User: What is the target, and where is its binding site?

Expert: It is a ferredoxin from Thermoprotei, possibly one domain of the protein. The site combines loops, short helices and strands, with a largely nonpolar surface. Every structure and binding outcome here is computed, and none is measured.

User: Here is the target: MAEGKDLSQFQRVVIDQDLCISCGACVAVCPWQALELDENAKARLIWEKCYDDFSCVAACPVKCIYKVSEAPEDAKKKPNWYRLGRQLSPDEQKILQSWKAKYGIQVDPLPPS

And here is the starting binder, a 70-residue minibinder: SPLSLDERERRIKAAIIEDAAEQAEILERLRREGSEESRRKYEEYKRIHIEESKVLRAALAEVRRAKAAQ

Backbone model:
């Protein structure tokens, strides 16, 4: 049977798209498929799919992906590095807002595609 | 001989990671050189790399879809 994960327990990653070379290594290594290449071939996080595996951090050959707690403030402020993969419930929206507050993330995720 | 879907996925992932490391080294070397010619080569090579990597990424997506359908 399917079971939900507690979205509140994951710090996730920040991606500095300016440094990204569009290699797709992060997409390939994530067992949760929480990463994609966006319309500009830049890595982007699908927020609710990330479960803190962090293989993407290790696999990035240019080191443009960071655990959120270790991410440069400059990278956090840039737009477009994360989106939602689906509409979030009201409770999940509260988790997202708490996560943003906890880690100093002021930019909103892009909507589901 | 036919490989399992799991083995195909592992091999495609390894190829993507290896290609990424090789391309990153080349692009970084061109970036460090800094001449006008190296900057033009950097942008051309990056564009070509993006297009070439699509083949491996499409192959990975196809294997993952097949695994999900089992």
């Amino acid at each position: 049977m399917a079971e939900g994960k507690d979205l509140s327990q994951f710090q996730r990653v920040v991606i500095d798209q300016d440094l990204c070379i569009s290699c797709g290594a992060c997409v390939a290594v994530c067992p949760w498929q929480a990463l994609e290449l966006d319309e500009n071939a830049k890595a982007r996080l699908i927020w609710e799919k990330c479960y803190d595996d962090f293989s993407c951090v290790a696999a990035c050959p240019v080191k443009c992906i960071y655990k959120v707690s270790e991410a440069p403030e400059d990278a956090k402020k840039k737009p477009n590095w994360y989106r939602l993969g689906r509409q979030l419930s009201p409770d999940e929206q509260k988790i997202l807002q708490s996560w943003k507050a906890k880690y100093g993330i002021q930019v909103d995720p892009l909507p589901p595609s | 001989s036919p490989l399992s879907l799991d083995e195909r996925e592992r091999r495609i992932k390894a190829a993507i990671i290896e290609d990424a490391a090789e391309q990153a080294e080349i692009l970084e070397r061109l970036r460090r050189e800094g001449s006008e010619e190296s900057r033009r080569k950097y942008e051309e090579y990056k564009r070509i790399h993006i297009e070439e990597s699509k083949v491996l990424r499409a192959a990975l997506a196809e294997v993952r879809r097949a695994k999900a359908a089992q």

My claim is that the binder mutation A20I improves predicted binding. Agree or disagree?

Expert: Disagree; it is predicted to bind worse. A20, in the binder's first helix, rests against target C23. With isoleucine there is no reliable pose, perhaps because the branched side chain needs more room.

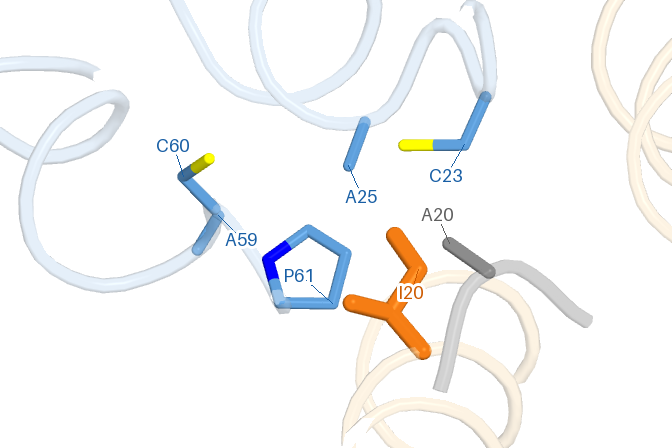
A20I near target C23, A25 and P61, with the old side chain gray, the new one orange and target residues blue. The close-ups each come from a single predicted structure, whose polar contacts are dashed; the text counts only contacts that most of the models share.

User: Is A20M a stronger predicted binder than the running best?

Expert: No, weaker in the prediction. Methionine is unbranched and flexible, yet replacing the alanine beside target C23 again leaves the docking uncertain. The starting design stays the running best.

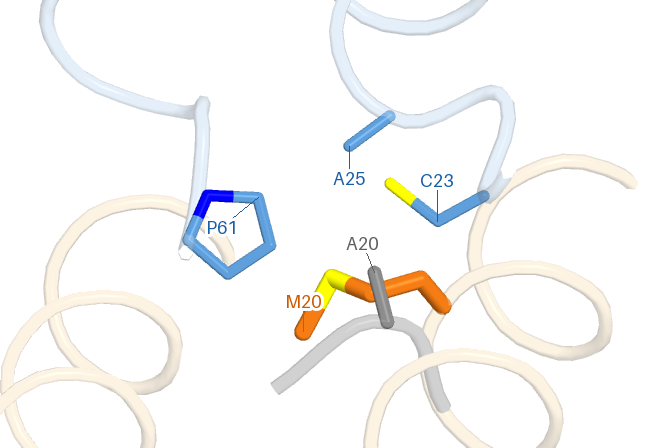
A20M beside target C23, A25 and P61.

User: Describe the change in predicted affinity from A24S.

Expert: Predicted affinity holds about steady, so the mutation is not kept. Serine, nearly as small as alanine, still touches target P61 from the first helix, but the pose shifts. Binder A20 trades target C23 for P61, while binder I16 and H49 pick up target A25 and I21, respectively. Binder L27 leaves target I21, and binder K46 moves away from the like-charged target K42. These gains and losses may cancel.

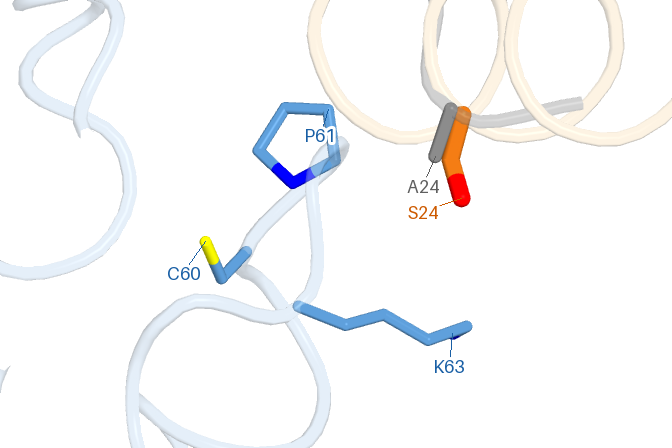
A24S near target C60, P61 and K63, with the old binder laid onto the new pose.

User: Claim: I16F is a better predicted binder. Agree or disagree?

Expert: Disagree; modelled binding is worse. I16, in the first helix, lies against target A28. Phenylalanine gives no dependable pose, so a flat ring may suit this spot less than isoleucine does.

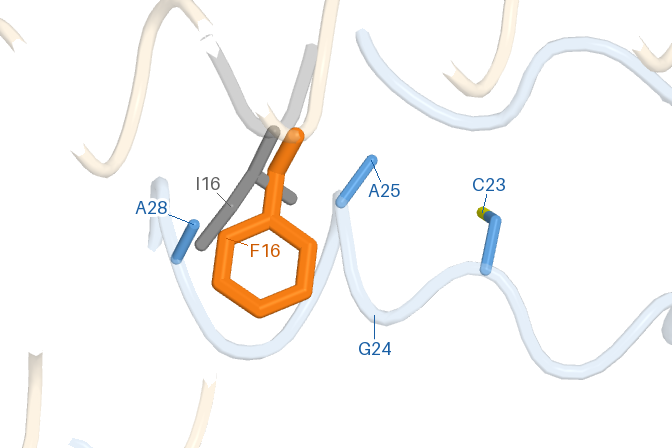
I16F laid onto the earlier design's pose, near target G24, A25 and A28.

User: Is A20L expected to bind more strongly than the running best?

Expert: No, it is expected to be weaker. Leucine favors helices, but it too leaves the binder without a clear placement. Size looks like the problem beside target C23.

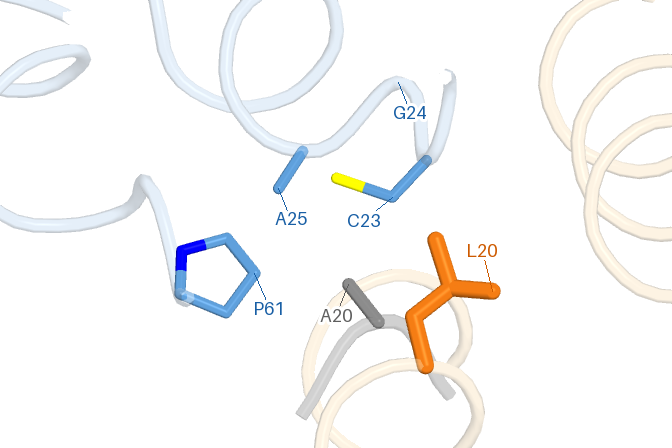
A20L laid onto the earlier design's pose, near target C23, A25 and P61.

User: What does I16M do to predicted affinity?

Expert: Predicted affinity falls. Methionine is about as large as the isoleucine touching target A28, yet the pose becomes uncertain. Shape probably matters here as well as hydrophobicity.

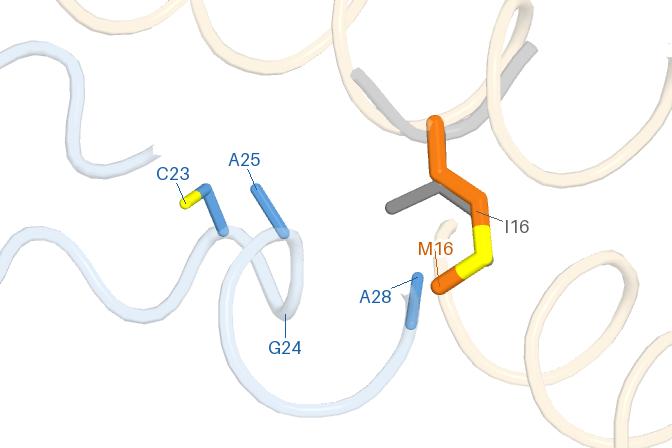
I16M beside target G24, A25 and A28.

User: Claim: Q23Y beats the running best in predicted binding. Agree or disagree?

Expert: Agree, it is predicted to bind better, and it becomes the running best. Binder Q23, in the first helix, has no lasting contact with the target. Tyrosine lies against target I21 and C23 and hydrogen-bonds to the backbone of that I21. Binder H49 also gains a hydrogen bond to the target's C23 backbone. A ring bearing a hydroxyl plausibly suits a loop offering both nonpolar surface and exposed backbone.

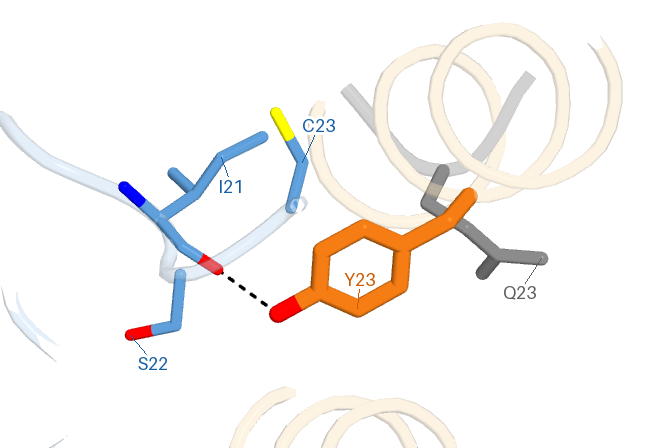
Q23Y beside target I21, S22 and C23.

User: Is the design with both I16V and L27S a stronger predicted binder?

Expert: No, weaker by prediction. Both mutations shrink first-helix side chains, I16 against target A28 and L27 against target I21, and no trustworthy pose remains. Lost nonpolar packing is a likely cause, but their separate effects are unknown.

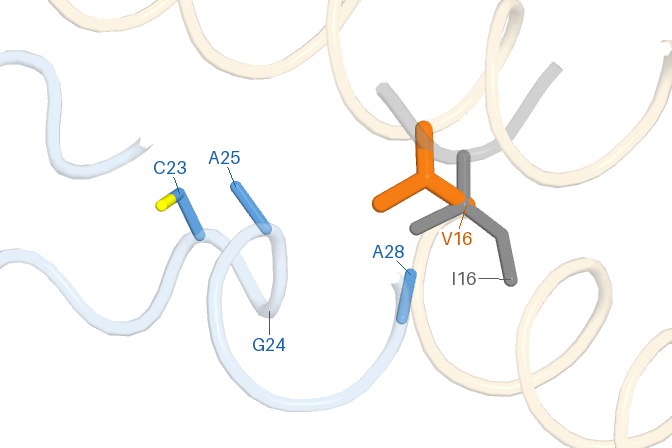
I16V, one of the paired mutations, near target G24, A25 and A28.

User: Describe the predicted affinity change with A20F.

Expert: Predicted affinity falls sharply, with no credible pose. Like isoleucine, methionine and leucine, phenylalanine fares worse than alanine, suggesting that the helix sits too close to target C23 to admit bulk here.

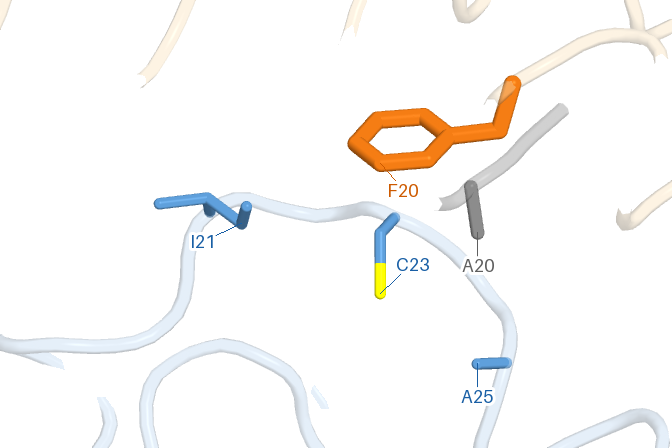
A20F laid onto the earlier design's pose, near target I21, C23 and A25.

User: Claim: A21N with S53K improves computed binding. Agree or disagree?

Expert: Agree, computed binding is far better, and both join Q23Y in the running best. In the first helix, A21 has no steady target contact, and asparagine only grazes target P61. Position 53, in the second helix, has none before or after, and binder H49 loses its hydrogen bond to target C23. The contacts do not explain the gain, and neither mutation can be credited alone.

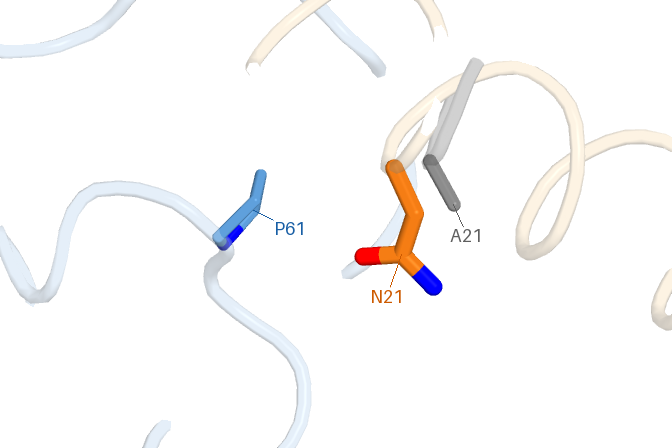
A21N, one of the paired mutations, near target P61.

User: Is A24K predicted to bind more strongly than the running best?

Expert: No, it is predicted to be weaker. Alanine meets target P61, whereas lysine finds no stable partner and the binder docks differently. Since serine is tolerated in the starting design, this spot probably prefers a small, uncharged side chain.

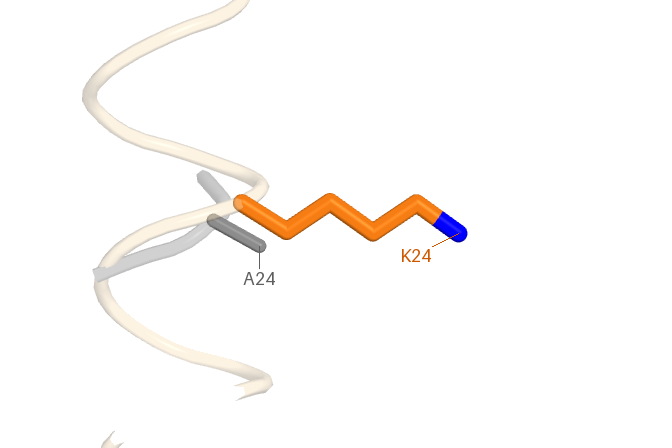
A24K, with the old binder laid onto the new pose and no target residue close enough to be drawn.

User: How does predicted affinity change with Y23E?

Expert: It drops steeply, and the predicted pose is unreliable. Glutamate lacks the ring that covers target I21 and C23, and it cannot normally donate a hydrogen bond to a backbone carbonyl. Placing charge against this nonpolar patch may add to the cost.

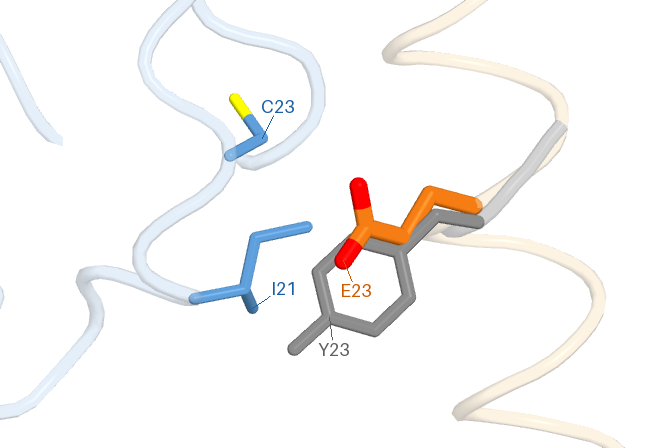
Y23E beside target I21 and C23.

User: Claim: R64F is a better predicted binder than the running best. Agree or disagree?

Expert: Disagree; it is predicted to bind far worse. R64, in the second helix, hydrogen-bonds to the backbone of target V27 and A28 and rests against A28 and Q33. Phenylalanine's side chain cannot make those bonds, and no convincing pose emerges. Arginine likely anchors this end of the interface.

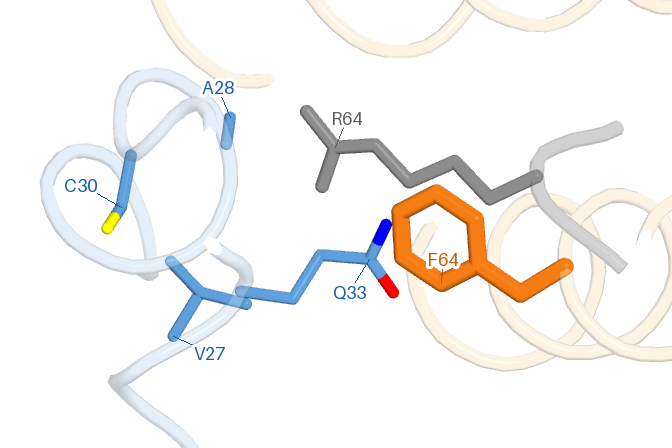
R64F near target V27, A28, C30 and Q33.

User: Is L27I a stronger binder in the prediction?

Expert: No, predicted binding is weaker. Leucine sits against target I21, while isoleucine only brushes it. Branching closer to the backbone apparently costs useful reach.

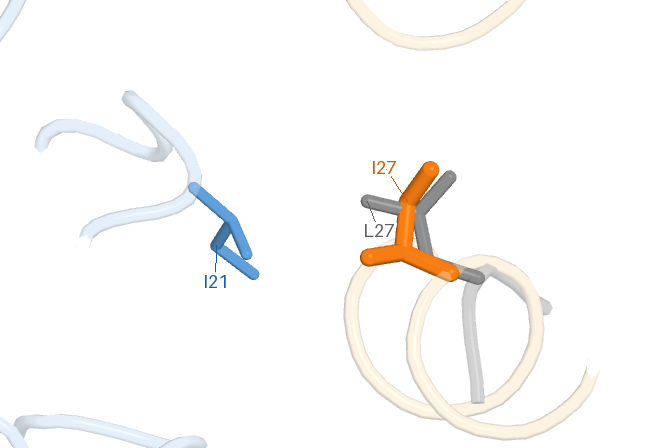
L27I beside target I21.

User: Describe the predicted affinity change from I17V together with N21S.

Expert: Predicted affinity falls a long way. In the first helix, I17 touches target V29, but the shorter valine meets target A25 instead, and the pose shifts. Serine skims target P61 much as asparagine does. Losing the V29 contact could matter, though the pair's effects cannot be separated.

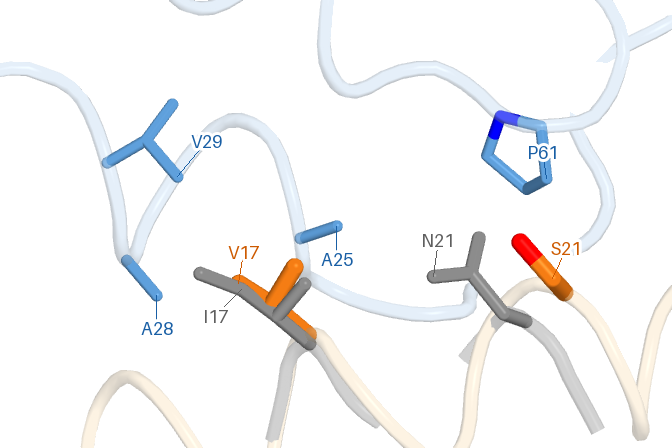
I17V and N21S near target A25, A28, V29 and P61.

User: Claim: K13A improves predicted binding. Agree or disagree?

Expert: Agree, it is predicted to bind far better and becomes the running best. Alanine keeps lysine's contact with target A28, and binder I17, a helical turn away, now reaches A28 too. Removing a long, charged side chain may let the first helix settle against this nonpolar surface.

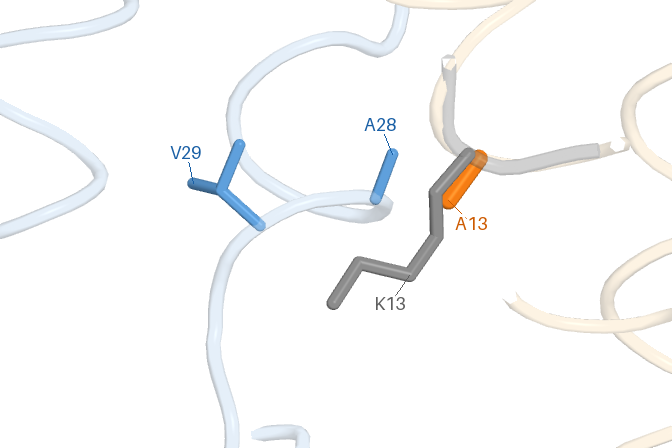
K13A beside target A28 and V29.

User: Which design is best overall?

Expert: The one carrying K13A, A21N, Q23Y and S53K. It has a confidently modelled interface and is predicted to bind far better than the start.

Its sequence is: SPLSLDERERRIAAAIIEDANEYAEILERLRREGSEESRRKYEEYKRIHIEEKKVLRAALAEVRRAKAAQ

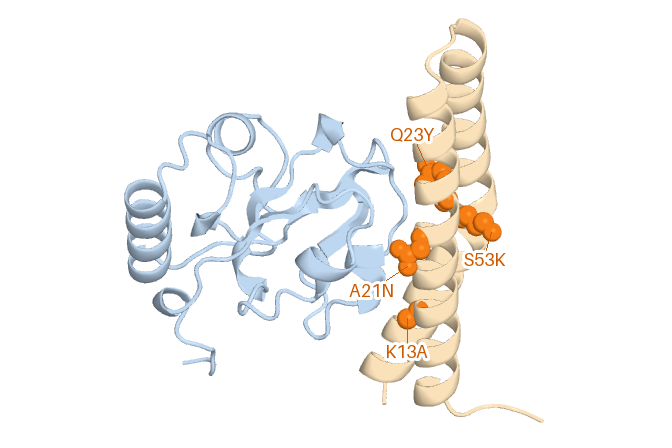
The final complex, with the target pale blue, the binder pale orange and side chains that differ from the start as orange spheres.

User: What does this target want from a binder?

Expert: The predictions favor a closely fitted, mostly nonpolar face on the first helix. Small residues suit binder positions 13, 20 and 24, facing target A28, C23 and P61, respectively. Binder I16 and I17 cover target G24, A28 and V29, while binder L27 reaches target I21. Tyrosine at binder position 23 supplies both packing and a backbone hydrogen bond.

On the second helix, the predictions favor keeping R64 for its hydrogen bonds to the backbone of target V27 and A28. Binder I50, R57 and L60 touch target S22, L37 and A28, respectively, though their importance is untested. Binder N21 and K53 are favored as a pair, for unclear reasons.

The predictions argue against bulk at binder position 20, lysine at 13 or 24, glutamate at 23 and phenylalanine at 64. Even swaps between nonpolar residues at 16 and 27 weaken predicted binding, so the target appears to want the right shape as well as the right chemistry.